Target, a cold-shock protein from Erythrobacteraceae: MTHYGKIHSYDATKGAGMITPEKGGDALPFAKADLQQQAEVPKADQRYGYETKQGDGGKAHAINLQMEQGDSDSSSKQQS

Starting antibody Fv: VH: QVQLKESGPGLVAPSQSLSITCTVSGFKSDYDDDNWVRQPPGKGLEWLGMISDDGPTGYNSALKSRLSISKDNSKSQVFLKMNSLHTDDTARYYCARDDLFYMYYWGQGTTLTVSS VL: DIQMTQSPASLSASVGETVTITCRASGNSSFMAAWYQQKQGKSPQLLVYYARYLADGVPSRFSGSGSGTQYSLKINSLQPEDFGSYYCQHEGGSTITFGGGTKLEIK

All structures and binding outcomes described here were predicted computationally, and none was measured experimentally.

## Step 1

The first variant carried H:Tyr31→Asp + H:Asp33→Ile + H:Pro56→Leu + H:Asp99→Ile (H: and L: mark the sequentially numbered heavy and light chains; target residues have no prefix). Originally, H:Tyr31 rested on Ala31, H:Asp33 formed a salt bridge with Lys14, H:Pro56 had no stable partner, and H:Asp99 lay near the like-charged Asp56.

The set was predicted to be tolerated, and the starting design remained the baseline. H:Ile33 packed against Lys14, H:Asp31 only grazed Ala31 and Ala33, and H:Leu56 and H:Ile99 made no lasting contact. Gains and losses may have cancelled.

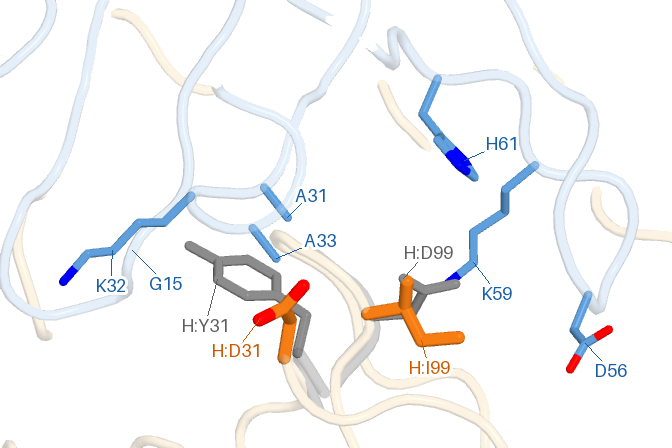
H:Tyr31→Asp and H:Asp99→Ile, with old side chains in gray, new ones in orange and target residues, including Ala31 and Asp56, in blue. Here and below, any dashes link polar atoms that lie close in one sampled model; the text counts only contacts that most of the models share.

## Step 2

In H:Tyr105→Leu + L:Tyr50→Ile + L:Ser94→Glu, the old residues had respectively brushed Asp56, packed against Pro29, and skimmed Asp11, Thr13 and Lys14.

The predicted effect was neutral, and the baseline stood. H:Leu105 lost contact, L:Ile50 lay against Met18, and L:Glu94 hydrogen-bonded to Thr13, apparently an even exchange.

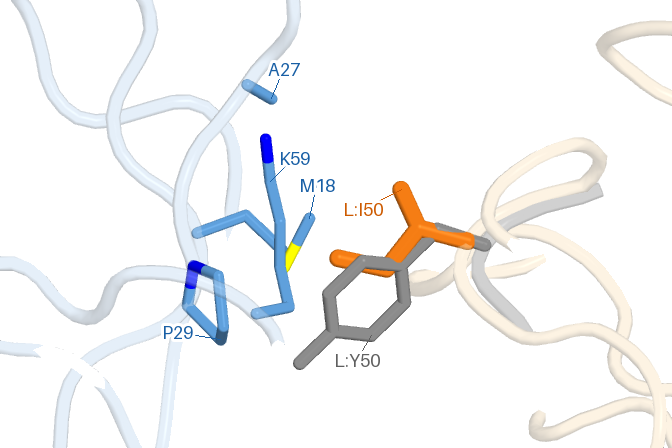
L:Tyr50→Ile near Met18 and Pro29.

## Step 3

H:Asp54→Gln altered a CDR-H2 residue with no persistent target contact.

Predicted binding was essentially unchanged, and the mutation was not kept. The glutamine also found no partner, which probably explains the result.

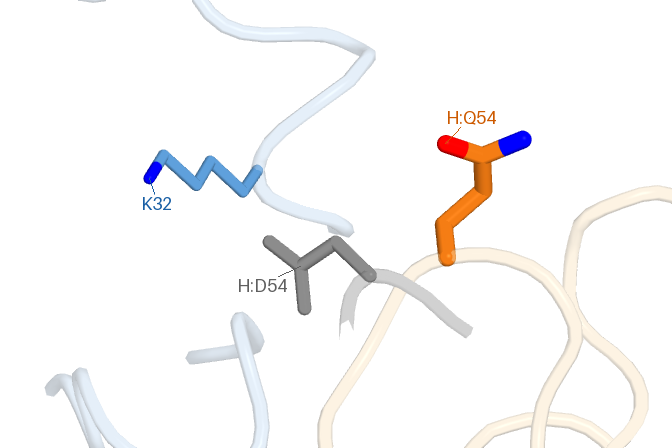
H:Asp54→Gln with Lys32.

## Step 4

H:Leu100→Ala + H:Phe101→His + H:Tyr105→Leu changed CDR-H3. H:Leu100 had packed against Pro29, Phe30 and His61, and H:Phe101 against Lys14, Ala16, Met18 and Pro29, while H:Tyr105 grazed Asp56.

The combination was predicted to impair binding and was discarded. The variant could not be placed reliably on the target. Smaller or more polar side chains may have covered this largely nonpolar patch poorly.

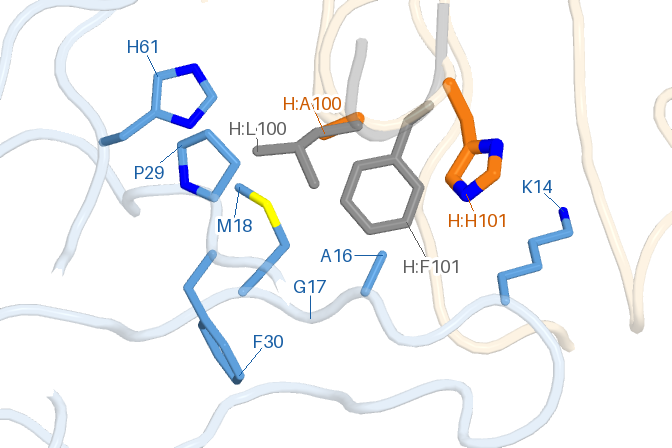
H:Leu100→Ala and H:Phe101→His with Met18, Pro29, Phe30 and His61.

## Step 5

Next came H:Asp98→Asn + H:Asp99→Asn + H:Phe101→Val + H:Tyr102→Trp. Around the well-packed H:Phe101, H:Asp98 had lightly touched Lys14, H:Asp99 had neighboured Asp56, and H:Tyr102 had brushed Lys59.

The modelled interface deteriorated, so the baseline was retained. No dependable binding orientation emerged. Losing the phenyl ring was a plausible cause, although it was not tested alone.

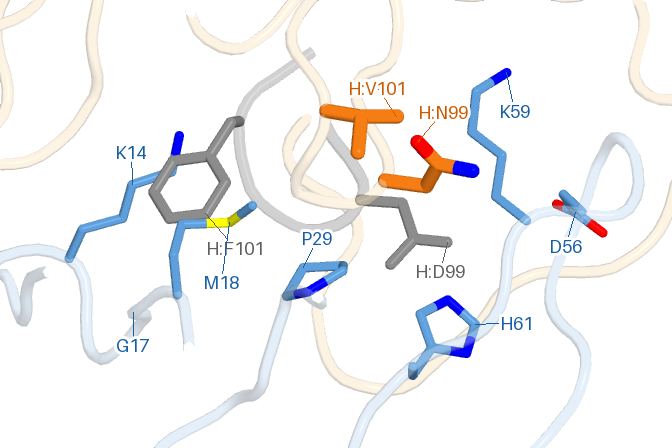
H:Asp99→Asn and H:Phe101→Val with Met18, Pro29 and Asp56.

## Step 6

H:Asp98→Glu + H:Phe101→Arg + H:Tyr102→Trp + L:Asp56→Tyr revisited three of those positions and replaced a light-chain residue resting on Gly57.

This set was predicted to be damaging and was dropped. Its placement was again uncertain. A charged arginine probably suited Met18 and Pro29 poorly, though the other mutations may have contributed.

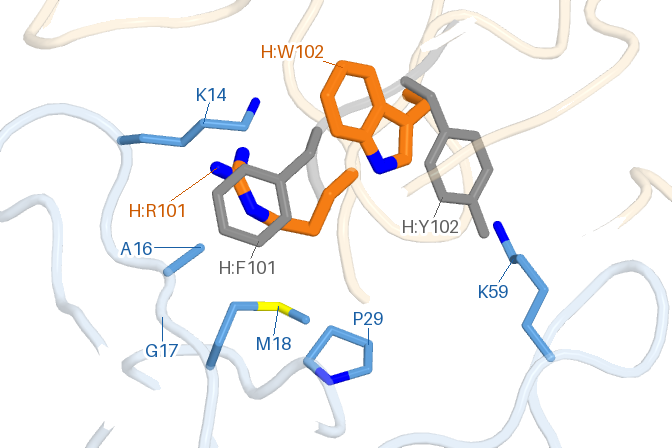
H:Phe101→Arg and H:Tyr102→Trp, overlaid on the baseline pose, with Met18, Pro29 and Lys59.

## Step 7

L:Ser94→Asn replaced a CDR-L3 serine in marginal contact with Asp11, Thr13 and Lys14.

The mutation was predicted to be tolerated but was not adopted. The modelled complex was too uncertain to explain this through contacts.

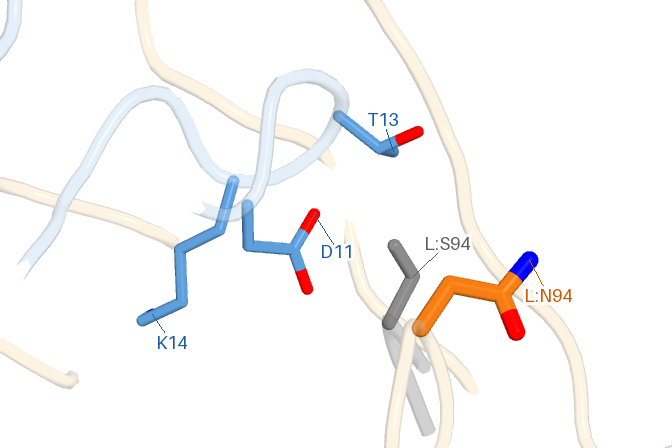
L:Ser94→Asn, overlaid on the baseline pose, with Asp11, Thr13 and Lys14.

## Step 8

H:Phe27→Tyr added a hydroxyl to a CDR-H1 ring that scarcely reached Asp56.

Predicted binding held level, leaving the baseline in place. The tyrosine stayed equally peripheral, which likely limited its effect, although L:Glu91 stopped packing against Lys14.

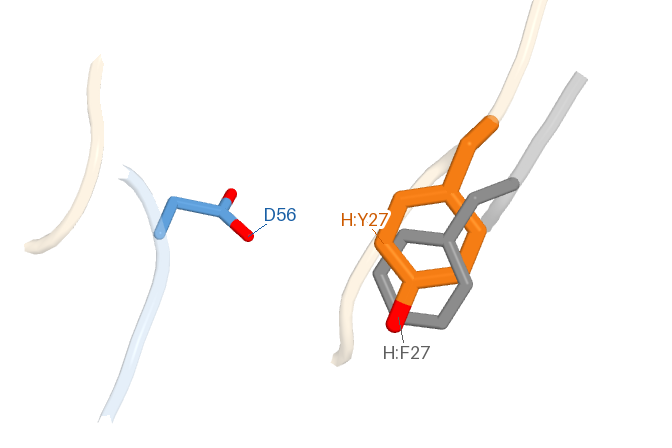
H:Phe27→Tyr beside Asp56.

## Step 9

H:Asp33→Ile, this time alone, removed the CDR-H1 carboxylate paired with Lys14.

It was predicted to improve binding greatly, and the variant became the baseline. H:Ile33, H:Met50 and H:Ser52 now packed against Lys14, and H:Pro56 against Thr13, while L:Glu91 lost its packing on Lys14 but held a salt bridge to it. Isoleucine probably suited the lysine's long hydrocarbon stem. In step 1, the accompanying mutations had presumably offset this benefit.

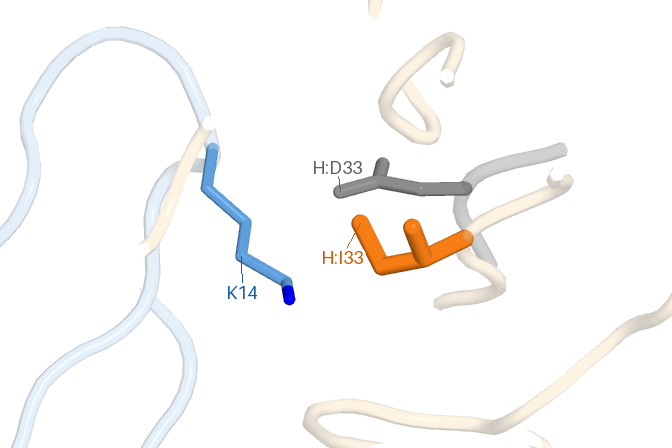
H:Asp33→Ile beside Lys14.

## Step 10

The mutations were H:Asp54→Glu + L:Arg52→Lys + L:Ala55→Asp + L:Glu91→Asp. In the new baseline, H:Asp54, L:Arg52 and L:Glu91 formed salt bridges with Lys32, Asp26 and Lys14 respectively, and L:Ala55 grazed Gly57.

The set was predicted to be advantageous and was carried forward. Those bridges persisted, H:Glu54 also packed against Lys32, and L:Asp55 had no stable partner. Elsewhere, H:Asp98 left Lys59 and the like-charged Asp56 to pair with Lys14, H:Leu100 gained a backbone hydrogen bond to Lys14, and L:Ser94 gained a hydrogen bond to Asp11. Fuller engagement of Lys14 may have helped, but no single mutation could be credited.

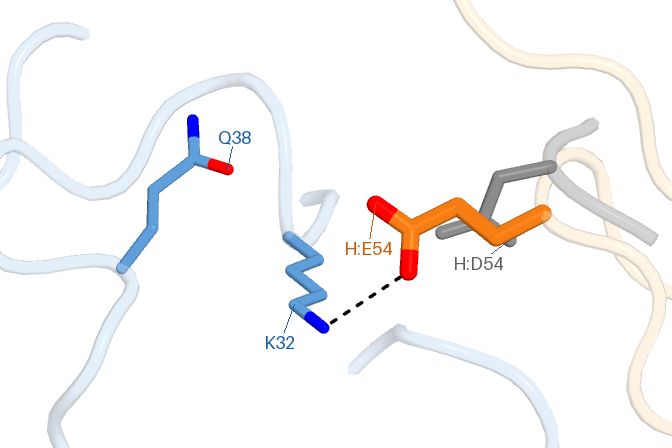
H:Asp54→Glu with Lys32 and Gln38.

## Step 11

L:Gly93→His introduced a side chain where glycine had lightly touched Asp11 and Lys14.

The predicted effect was strongly negative, and glycine was kept. The histidine made no lasting contact, and hydrogen bonds from H:Tyr31 and H:Ser52 to the backbone of Lys14 and Thr13 disappeared. Glycine's small size or flexibility may have let this target loop seat closely.

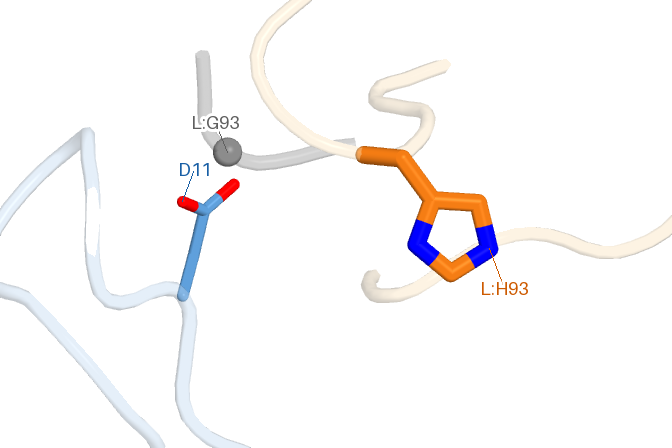
L:Gly93→His near Asp11, with the baseline binder overlaid on the variant's pose.

## Step 12

This step combined H:Ser52→Tyr + L:Tyr49→Arg + L:Gly92→Leu + L:Ser94→Ile. H:Ser52 had hydrogen-bonded to the Thr13 backbone and touched Lys14, and L:Tyr49 had rested on Lys59. L:Gly92 had grazed Asp11, while L:Ser94 hydrogen-bonded to it and contacted Thr13.

The modelled interface deteriorated sharply, and the set was rejected. The antibody shifted, those hydrogen bonds vanished, and H:Ile33 left Lys14. L:Arg49 paired with Asp26 but sat near the positive Lys59. Added bulk around Asp11 to Lys14 may have displaced the binder.

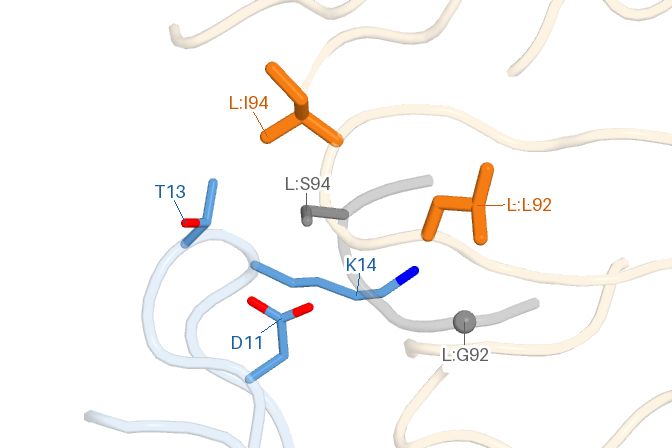
L:Gly92→Leu and L:Ser94→Ile with Asp11, Thr13 and Lys14.

## Step 13

H:Leu100→Phe enlarged a residue that contacted Pro29, Phe30, Ala31 and His61 and made a backbone hydrogen bond to Lys14.

It was predicted to impair binding, so the baseline stayed. The ring kept the same packing partners, but the Lys14 bond was lost, as were hydrogen bonds from H:Asp99 to His61 and L:Ser94 to Asp11. In this background, fitting the ring apparently cost polar contacts.

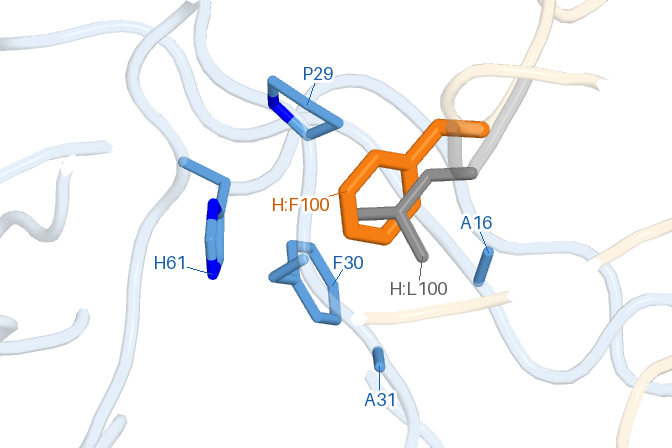
H:Leu100→Phe with Pro29, Phe30, Ala31 and His61.

## Step 14

H:Pro56→Leu + H:Gly58→Ala + H:Leu100→Phe joined the same mutation to two in CDR-H2, where H:Pro56 had rested on Thr13 and H:Gly58 had no stable contact.

The predicted effect was positive, and this variant became the baseline. H:Leu56 packed against Thr13, H:Ala58 brushed it, and H:Phe100 retained both its packing and the Lys14 hydrogen bond. H:Phe27 and H:Tyr102 settled against Asp56 and Lys59, although H:Tyr31 and H:Asp99 lost hydrogen bonds. Given step 13, one or both CDR-H2 mutations likely accommodated the ring or outweighed its cost.

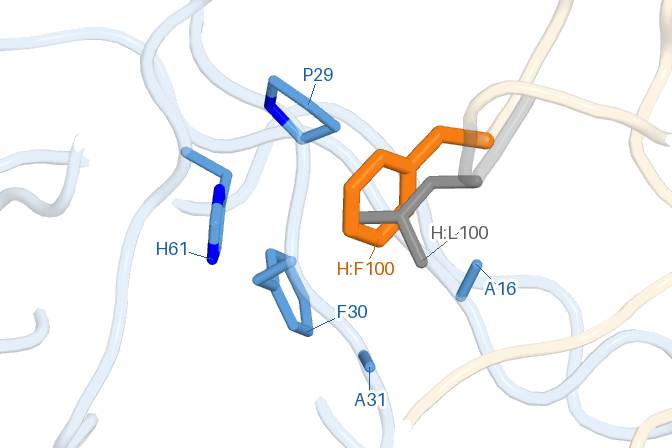
H:Leu100→Phe in the combined variant, with Pro29, Phe30, Ala31 and His61.

## Step 15

H:Phe100→Leu + L:Tyr53→Glu + L:Ser94→Val restored leucine beside Pro29 and His61 and replaced residues hydrogen-bonded to Asp26 and Asp11, respectively.

The combination was predicted to be severely damaging and was not kept. H:Leu100 packed without the Lys14 bond, L:Glu53 faced the negative Asp26, and L:Val94 merely skimmed Asp11. Repulsion and lost hydrogen bonds were likely causes, though their shares could not be separated.

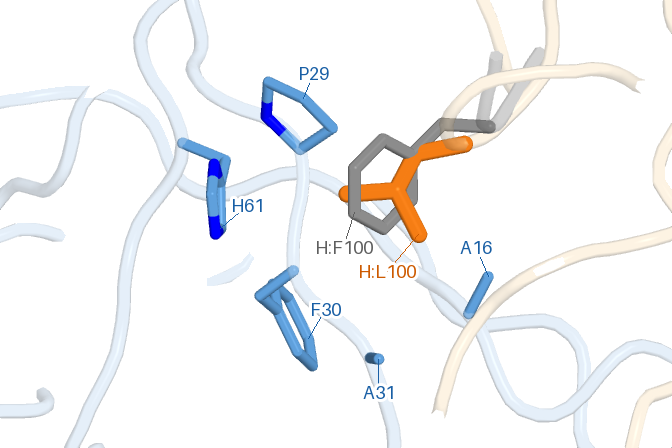
H:Phe100→Leu with Pro29, Phe30, Ala31 and His61.

## Final design and target preferences

The best design came from step 14 and was predicted to bind far better than the start: VH: QVQLKESGPGLVAPSQSLSITCTVSGFKSDYDIDNWVRQPPGKGLEWLGMISDEGLTAYNSALKSRLSISKDNSKSQVFLKMNSLHTDDTARYYCARDDFFYMYYWGQGTTLTVSS VL: DIQMTQSPASLSASVGETVTITCRASGNSSFMAAWYQQKQGKSPQLLVYYAKYLDDGVPSRFSGSGSGTQYSLKINSLQPEDFGSYYCQHDGGSTITFGGGTKLEIK

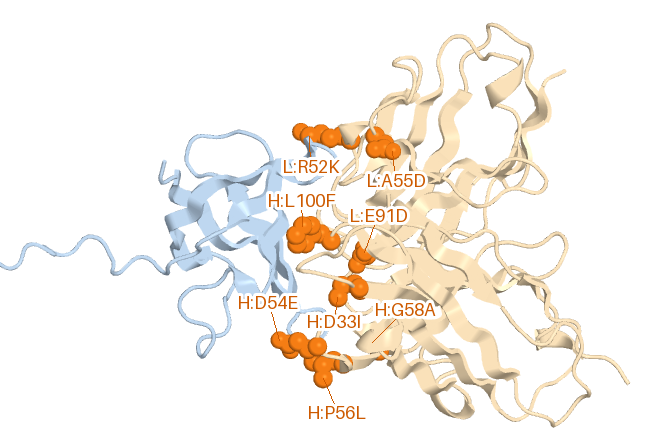
The final complex, with the target in pale blue, the binder in pale orange and side chains that differ from the start as orange spheres.

It carried H:Asp33→Ile + H:Asp54→Glu + H:Pro56→Leu + H:Gly58→Ala + H:Leu100→Phe + L:Arg52→Lys + L:Ala55→Asp + L:Glu91→Asp, and its interface was modelled with confidence.

The predictions favored enclosing Lys14, with nonpolar H:Ile33 and H:Met50 alongside it and acidic H:Asp98 and L:Asp91 meeting its charge. They also favored hydrophobic cover over Met18, Pro29 and Phe30, supplied by H:Phe101 and a leucine or phenylalanine just before it. H:Phe100 was favored only together with the CDR-H2 mutations near Thr13. At the rim, the preferred design used hydroxyl-bearing L:Ser94 and L:Tyr53 against Asp11 and Asp26, and acidic H:Glu54 and L:Asp55 against Lys32 and Lys59.

The predictions disfavored a bulky replacement for L:Gly93. On the weaker evidence of combined mutations, they also argued against replacing H:Phe101, crowding the Asp11 to Lys14 segment, exchanging L:Ser94 for a nonpolar residue, and placing like charges beside Asp26 or Lys59.